The binder covers a patch of a DUF3461 family protein from Pseudomonadota where strands, helices and loops meet. Phenylalanines and a methionine offer hydrophobic surface there, among charged and polar side chains.

Target sequence: MSKYPTLAEMDITRTEEIRHYTLHQEGKKDVLKIYYKRKKGSFLPERKTFKFGRSVKAVTTGNQDNPVQEVYEISPFLLKALSELDTLLKKHDSVVDKKQHIIERMQQIENEIRSSHEEIRSLLDEL

The starting design is a helical minibinder of 78 residues: SEEEQEEEDRRKFKAIIEYAKSKAKSEEEYERYYDFLADMGYFDHIKENPIDADELLKLAKLYEEGEEELVEEYFENQ

Modelled complex:
């Protein structure tokens, strides 16, 4: 039972090593690139590329000059894969966000101490 | 339909994985074949015009080296 069944169907199993992904359109295809954490001396690629076709859908416009246009929709399989990737990476981002919050609070405390120290020093100098 | 497109994509990945596993003699060969077949989309042509292991390896290496024009030329001359 896989936590990421769609990714498993793509033989993407090392999900803990995924650093990020990009998605861009090339013509009528969507190109998904998955980037892995760098490993020294490994022959395995740091990037895997997947291309998905799009479905065609006719959409009625409000434009009398061109009342019907074709719209190309993203593959439902790709959408499921992206949802799984977003879930995976959100877990990573949550850890990063928590560390950043802790760092910010530490800096705030340091600033408060520094400010208090400067105030005390000023008061001493008046004496 | 959305259901037809989803099933088609699922079938594609299953078939590509099975094909790459059947031809590869190592994990390195499997990854090379998979990247070629998944990125270029030539799998359907290979199903229609079977190639031997030496040809598959040659094409996968050309793809890995970024020689997409040469790979396309091969399939145009079939």
């Amino acid at each position: 039972m896989s936590k990421y069944p769609t990714l498993a169907e793509m033989d993407i199993t090392r999900t803990e090593e995924i650093r990020h992904y990009t998605l861009h359109q090339e013509g009528k295809k969507d190109v998904l690139k998955i980037y892995y954490k760098r490993k020294k001396g490994s022959f395995l690629p740091e990037r895997k590329t997947f291309k998905f076709g799009r479905s065609v859908k006719a959409v009625t416009t409000g434009n009398q000059d061109n009342p019907v246009q074709e719209v190309y929709e993203i593959s439902p399989f790709l959408l499921k894969a992206l949802s799984e990737l977003d879930t995976l990476l959100k877990k990573h981002d949550s850890v990063v966000d928590k560390k950043q919050h802790i760092i910010e609070r530490m800096q705030q405390i340091e600033n408060e101490i520094r400010s208090s120290h400067e105030e005390i020093r000023s008061l001493l100098d008046e004496l | 339909s959305e259901e037809e497109q989803e099933e088609e994509d699922r079938r594609k990945f299953k078939a590509i994985i099975e094909y790459a596993k059947s031809k590869a003699k190592s994990e390195e060969e499997y990854e090379r074949y998979y990247d070629f077949l998944a990125d270029m989309g030539y799998f359907d042509h290979i199903k229609e015009n079977p190639i031997d292991a030496d040809e598959l390896l040659k094409l996968a290496k050309l793809y890995e080296e970024g020689e997409e024009e040469l790979v396309e030329e091969y399939f145009e001359n079939q």

Nothing here is measured experimentally: structures and binding effects alike are computational predictions. Edits always name binder residues, and the partners they touch belong to the target. Each trial is compared with the current lead, initially the starting design.

Trial 1 is Gln5Lys + Gly41Asp. Gln5, in the first helix, rests on target Pro76, while Gly41, in a loop, has no steady partner. Predicted binding is improved, and both edits are kept. Lys5 lies against target Ser55, and Asp41 forms a salt bridge with target Lys29. That pairing may outweigh lost contacts with target Phe43 and Leu44, though neither edit is tested alone.

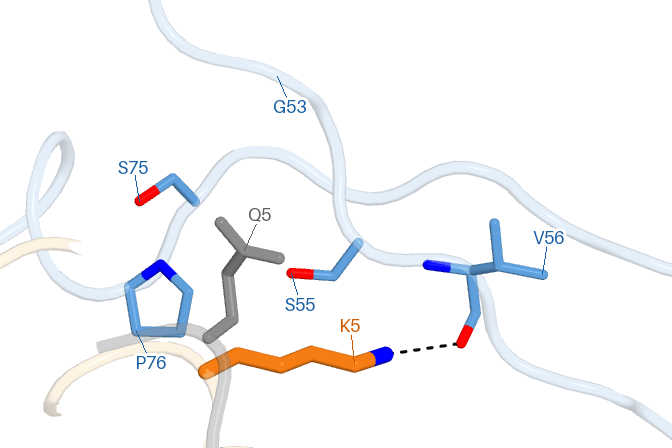
Gln5Lys near target Ser55 and Pro76, with the old side chain gray, the new one orange and target residues blue. In every panel, a dashed line is a polar contact in that particular model; the discussion ignores those that don't recur across predictions.

Trial 2 is Glu2Asp + Arg10Glu + Phe13Tyr + Asp41Ala. Glu2 touches target Pro76, Arg10 and Asp41 pair with target Glu9 and Lys29, and Phe13 nestles among target Met10, Phe50, Phe52 and Phe77. The variant comes out far behind in the prediction. It cannot be placed reliably; plausible causes include charge repulsion at target Glu9 and a hydroxyl entering the hydrophobic cluster.

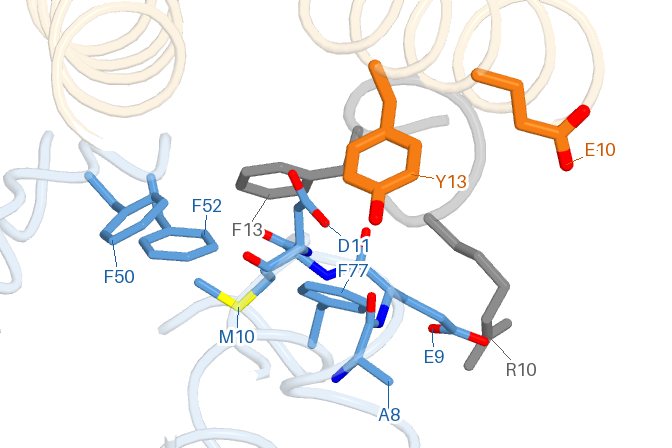
Phe13Tyr and Arg10Glu, overlaid on the earlier pose, near target Glu9 and Phe52.

Trial 3 combines Lys5Thr + Arg10Asn + Phe13Leu + Asp39Ser. The original residues meet target Ser55, Glu9, the hydrophobic cluster and Lys51, respectively. A large predicted loss follows, with no dependable binding geometry. Leucine may fill the cluster less fully than a ring, but four edits share the blame.

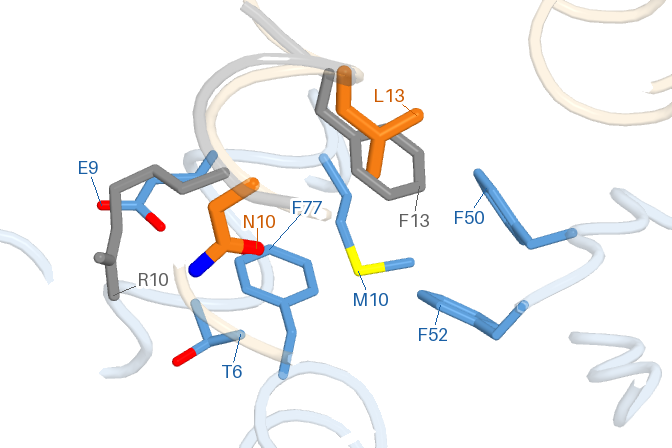
Phe13Leu and Arg10Asn, overlaid on the earlier pose, near target Glu9 and Phe77.

Trial 4, Tyr30Trp, changes a second-helix residue that lies against target Asp11 and hydrogen-bonds to it. Predicted binding is sharply reduced. Tryptophan still touches that aspartate, but the hydrogen bond goes, as does binder Ile17's contact there. The larger ring may disturb the local fit.

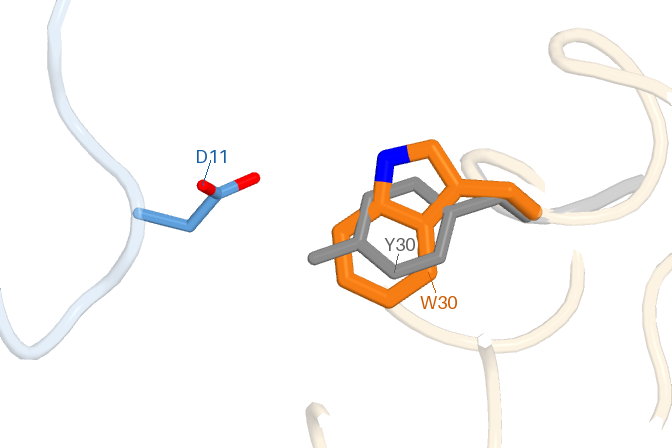
Tyr30Trp beside target Asp11.

Trial 5 is Lys5Arg + Tyr30Met + Glu31Gln + Asp35Asn. Lys5 touches target Ser55, Tyr30 meets target Asp11, and both acids form salt bridges with target Lys48. The set is computed to be strongly unfavorable. Its placement is uncertain, but neutralizing both acids probably removes useful attraction.

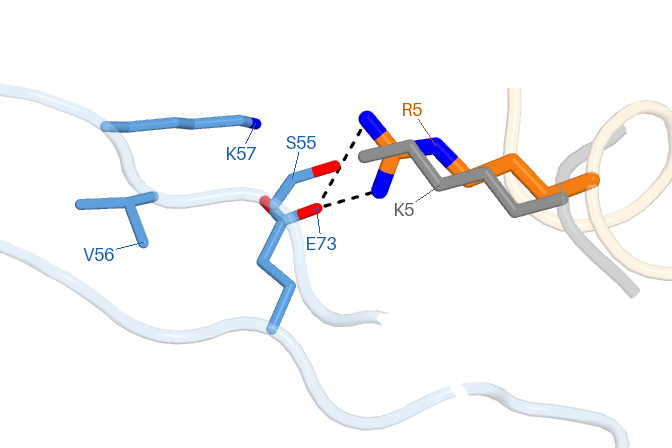
Lys5Arg near target Ser55 and Glu73.

Trial 6, Asp9Asn, alters a first-helix residue that hydrogen-bonds to target Ser75 and touches target Phe77. It is predicted to diminish binding greatly. Asparagine keeps both interactions, and binder Glu6 gains contact with target Pro76, so the contacts do not explain the result. Perhaps the charged carboxylate is the stronger hydrogen-bond acceptor.

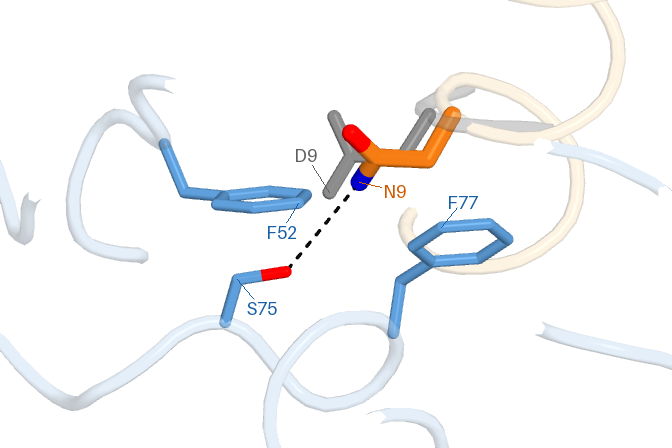
Asp9Asn beside target Ser75 and Phe77.

Trial 7 pairs Tyr30Arg + Tyr63Trp. Tyr30 hydrogen-bonds to target Asp11, and Tyr63, in the fourth helix, grazes target Thr49. The pair comes out behind in the prediction. Arg30 makes a salt bridge with the aspartate, while Trp63 has no lasting contact. A charge pair may be a poor substitute for ring packing, although either edit could be responsible.

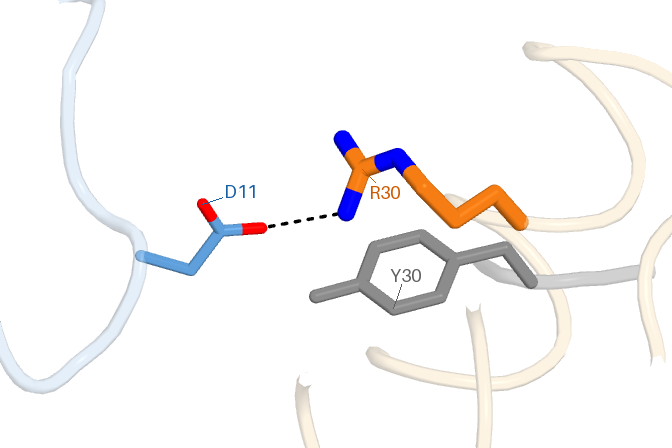
Tyr30Arg beside target Asp11.

Trial 8 is Asp39Ser, in the second helix, where the aspartate touches target Thr49 and forms a salt bridge with target Lys51. The result is a predicted gain, and the edit joins the current lead. Serine keeps only the threonine contact, but binder Lys5 now reaches target Pro76, and binder Glu27 and Glu28 reach target Phe43. A smaller, neutral residue may let both helices settle better, even at the price of a salt bridge.

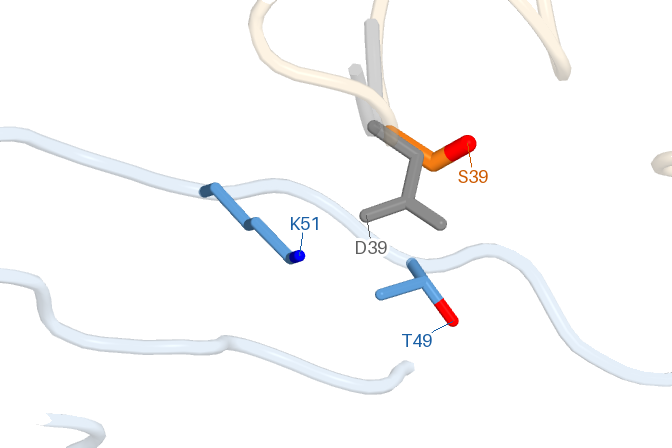
Asp39Ser near target Thr49 and Lys51.

Trial 9 is Phe13Tyr + Tyr30Gly + Glu31Asp + Tyr63Gln. The old residues meet the target's hydrophobic cluster, Asp11, Lys48 and, faintly, Thr49. Predicted binding is greatly reduced, and no trustworthy arrangement emerges. The added hydroxyl is again a suspect, as is glycine, which removes a ring and can destabilize a helix.

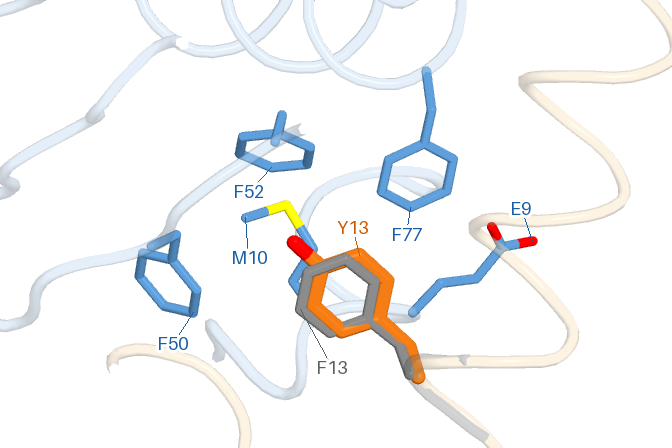
Phe13Tyr, overlaid on the earlier pose, among target Met10, Phe50, Phe52 and Phe77.

Trial 10 is Glu6Lys + Tyr34Arg. Glu6 pairs with target Lys80; Tyr34 hydrogen-bonds to the backbone of target Met10 and rests on target Asp11 and Phe50. The predicted loss is large, leaving the complex poorly defined. Lys6 would face a like charge, and arginine is unlikely to reproduce tyrosine's fit.

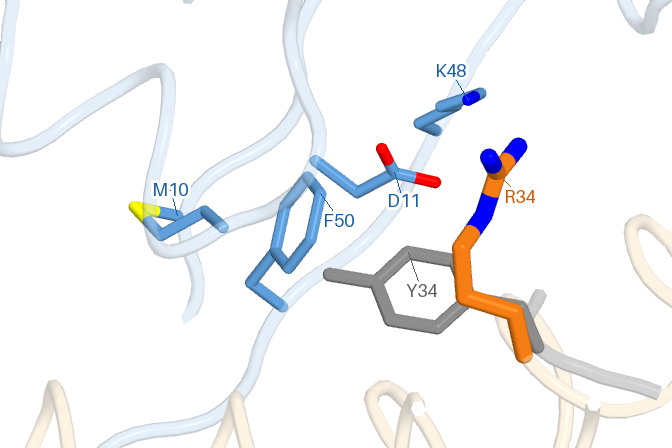
Tyr34Arg, overlaid on the earlier pose, near target Met10, Asp11 and Phe50.

Trial 11 combines Asp9Leu + Phe13His + Glu28Tyr + Glu31Tyr, replacing partners of target Ser75, the hydrophobic cluster, Phe43 and Lys48. It falls far behind in the prediction, without a reliable docking position. Leucine's side chain cannot hydrogen-bond, and histidine is more polar than phenylalanine, so both may mismatch their surroundings.

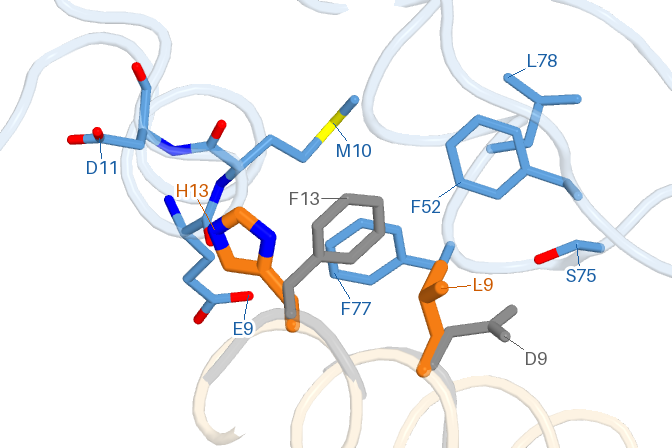
Phe13His and Asp9Leu, overlaid on the earlier pose, near target Phe52, Ser75 and Phe77.

Trial 12, Phe13Arg + Ala38Leu, changes two residues that both lie against target Phe50. It is computed to be highly unfavorable. The new contacts are uncertain, but burying a charge is generally costly, and leucine may crowd the space that alanine fits.

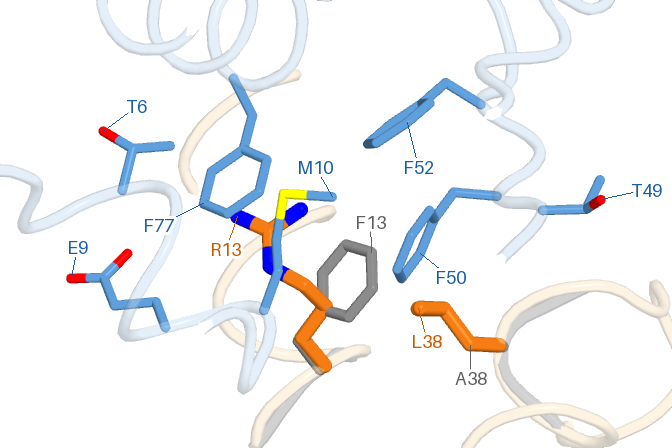
Phe13Arg and Ala38Leu, overlaid on the earlier pose, near target Met10 and Phe50.

Trial 13 is Glu2Tyr + Glu27Lys + Glu28Phe + Ser39Val. Glu2 touches target Pro76, the other glutamates target Phe43, and Ser39 target Thr49. Together they are predicted to diminish binding severely, and no clear placement results. Removing three acids may weaken attraction to this lysine-rich surface.

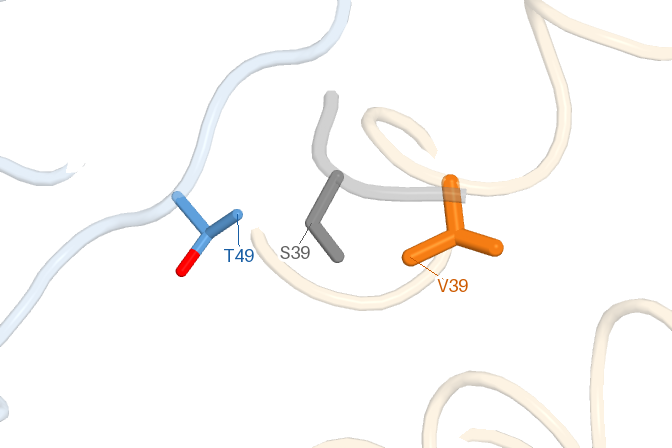
Ser39Val, overlaid on the earlier pose, beside target Thr49.

Trial 14 is Glu6Arg + Asp9Pro + Glu28Ser + Asp35Glu. The first three positions engage target Lys80, Ser75 and Phe43, while Asp35 now only brushes target Pro45 and Lys48. A large predicted loss results, with the geometry unresolved. Proline probably distorts the first helix, and arginine could repel target Lys80.

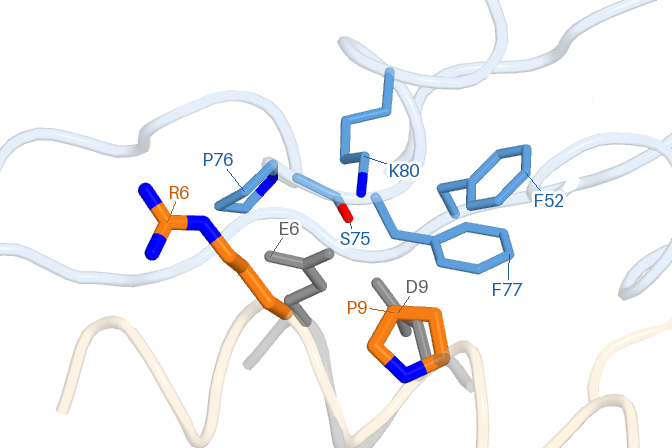
Glu6Arg and Asp9Pro near target Ser75, Phe77 and Lys80.

Trial 15 is Ser1Gly + Tyr30Phe + Arg32Lys + Ser39Gly. Ser1 and Arg32 lack steady partners, Tyr30 hydrogen-bonds to target Asp11, and Ser39 touches target Thr49. The variant comes out ahead in the prediction and becomes the current lead. Phe30 stays against the aspartate without a hydrogen bond, Gly39 skims target Thr49 and Lys51, and binder Tyr34 gains packing against target Met10. Positions 1 and 32 still lack partners. No single edit can be credited, but the ring at position 30 seems to matter more than its hydroxyl.

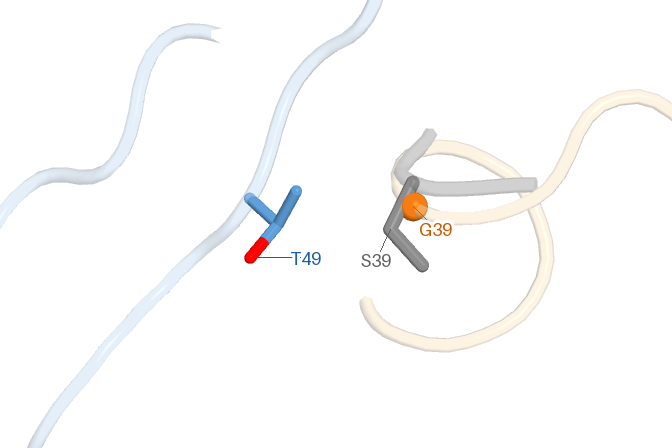
Ser39Gly beside target Thr49.

Trial 16, Glu67Arg, reverses the charge of a loop residue with no persistent target contact. Predicted binding is essentially unchanged, and the edit is not kept. Arginine also finds no partner, and a salt bridge gained between binder Asp35 and target Lys48 brings no evident benefit.

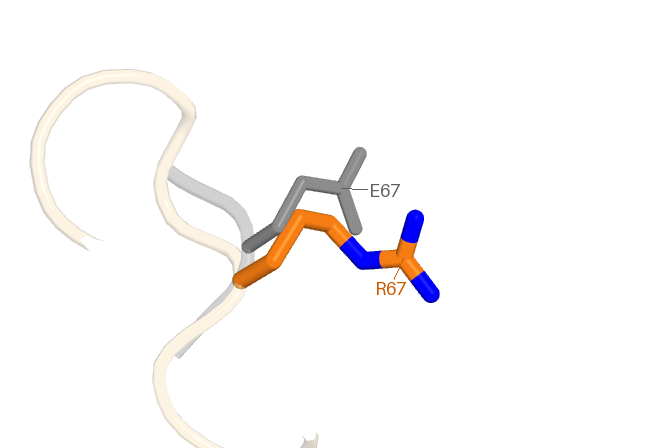
Glu67Arg, with no target residue close enough to draw.

Trial 17, Val71Ile, enlarges a fifth-helix residue away from the interface. It comes out about level in the prediction, so the current lead stands. Isoleucine does not engage the target either, which probably explains the indifference.

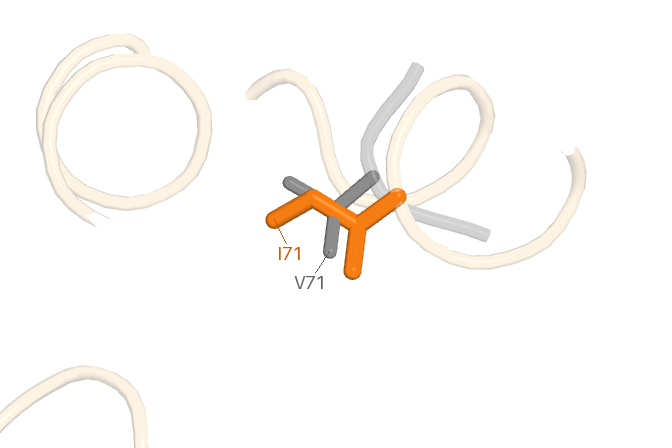
Val71Ile, with no target residue close enough to draw.

Trial 18 is Glu28Asp + Tyr34Leu. Glu28 touches target Phe43, while Tyr34 engages target Met10, Asp11 and Phe50. Predicted binding is heavily reduced. Asp28 loses its contact and Leu34 retains only target Asp11, although binder Ala38 gains a backbone hydrogen bond with target Lys51. Losing tyrosine's packing and hydrogen bond is a likely cause, but the shorter acid may contribute.

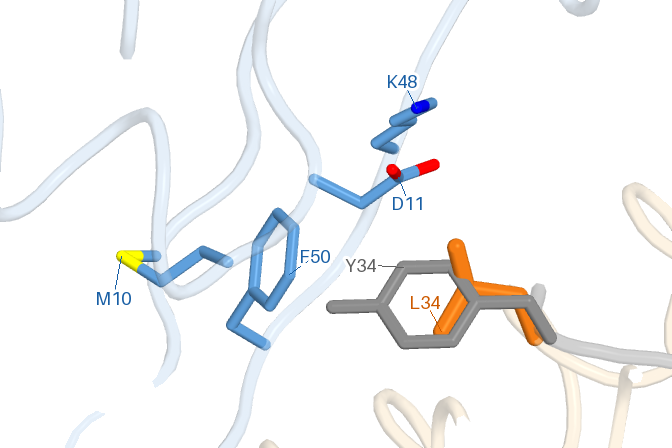
Tyr34Leu near target Met10, Asp11 and Phe50.

The best design overall comes from trial 15 and is far ahead of the start in the prediction. It carries Ser1Gly + Gln5Lys + Tyr30Phe + Arg32Lys + Asp39Gly + Gly41Asp, and its interface is modelled with confidence.

Final sequence: GEEEKEEEDRRKFKAIIEYAKSKAKSEEEFEKYYDFLAGMDYFDHIKENPIDADELLKLAKLYEEGEEELVEEYFENQ

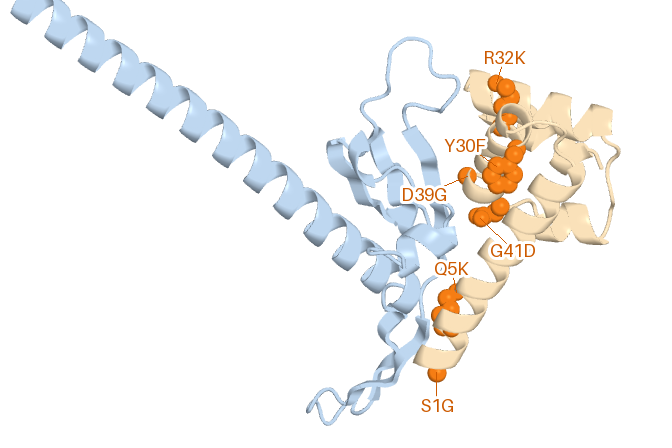
The final complex, with the target pale blue, the binder pale orange and side chains that differ from the start as orange spheres.

The predictions favor a binder with an aromatic center: Phe13 in the target's hydrophobic cluster, Tyr34 spanning target Met10 and Phe50, and a single six-membered ring at position 30 against target Asp11. Around it, they favor Asp9 at target Ser75, where even asparagine fares poorly. The best design also pairs binder Glu6, Arg10, Glu31 and Asp41 with target Lys80, Glu9, Lys48 and Lys29, respectively, though none of these is tested alone. Small residues appear to suit the target's strands: alanine at binder position 38, and serine or glycine at 39.

The clearest things to avoid, by these predictions, are tryptophan at binder position 30 and losing the charge at 9. Combined edits also argue against replacing Phe13 or Tyr34, reversing the charges at 6 or 10, and neutralizing 31 and 35 together.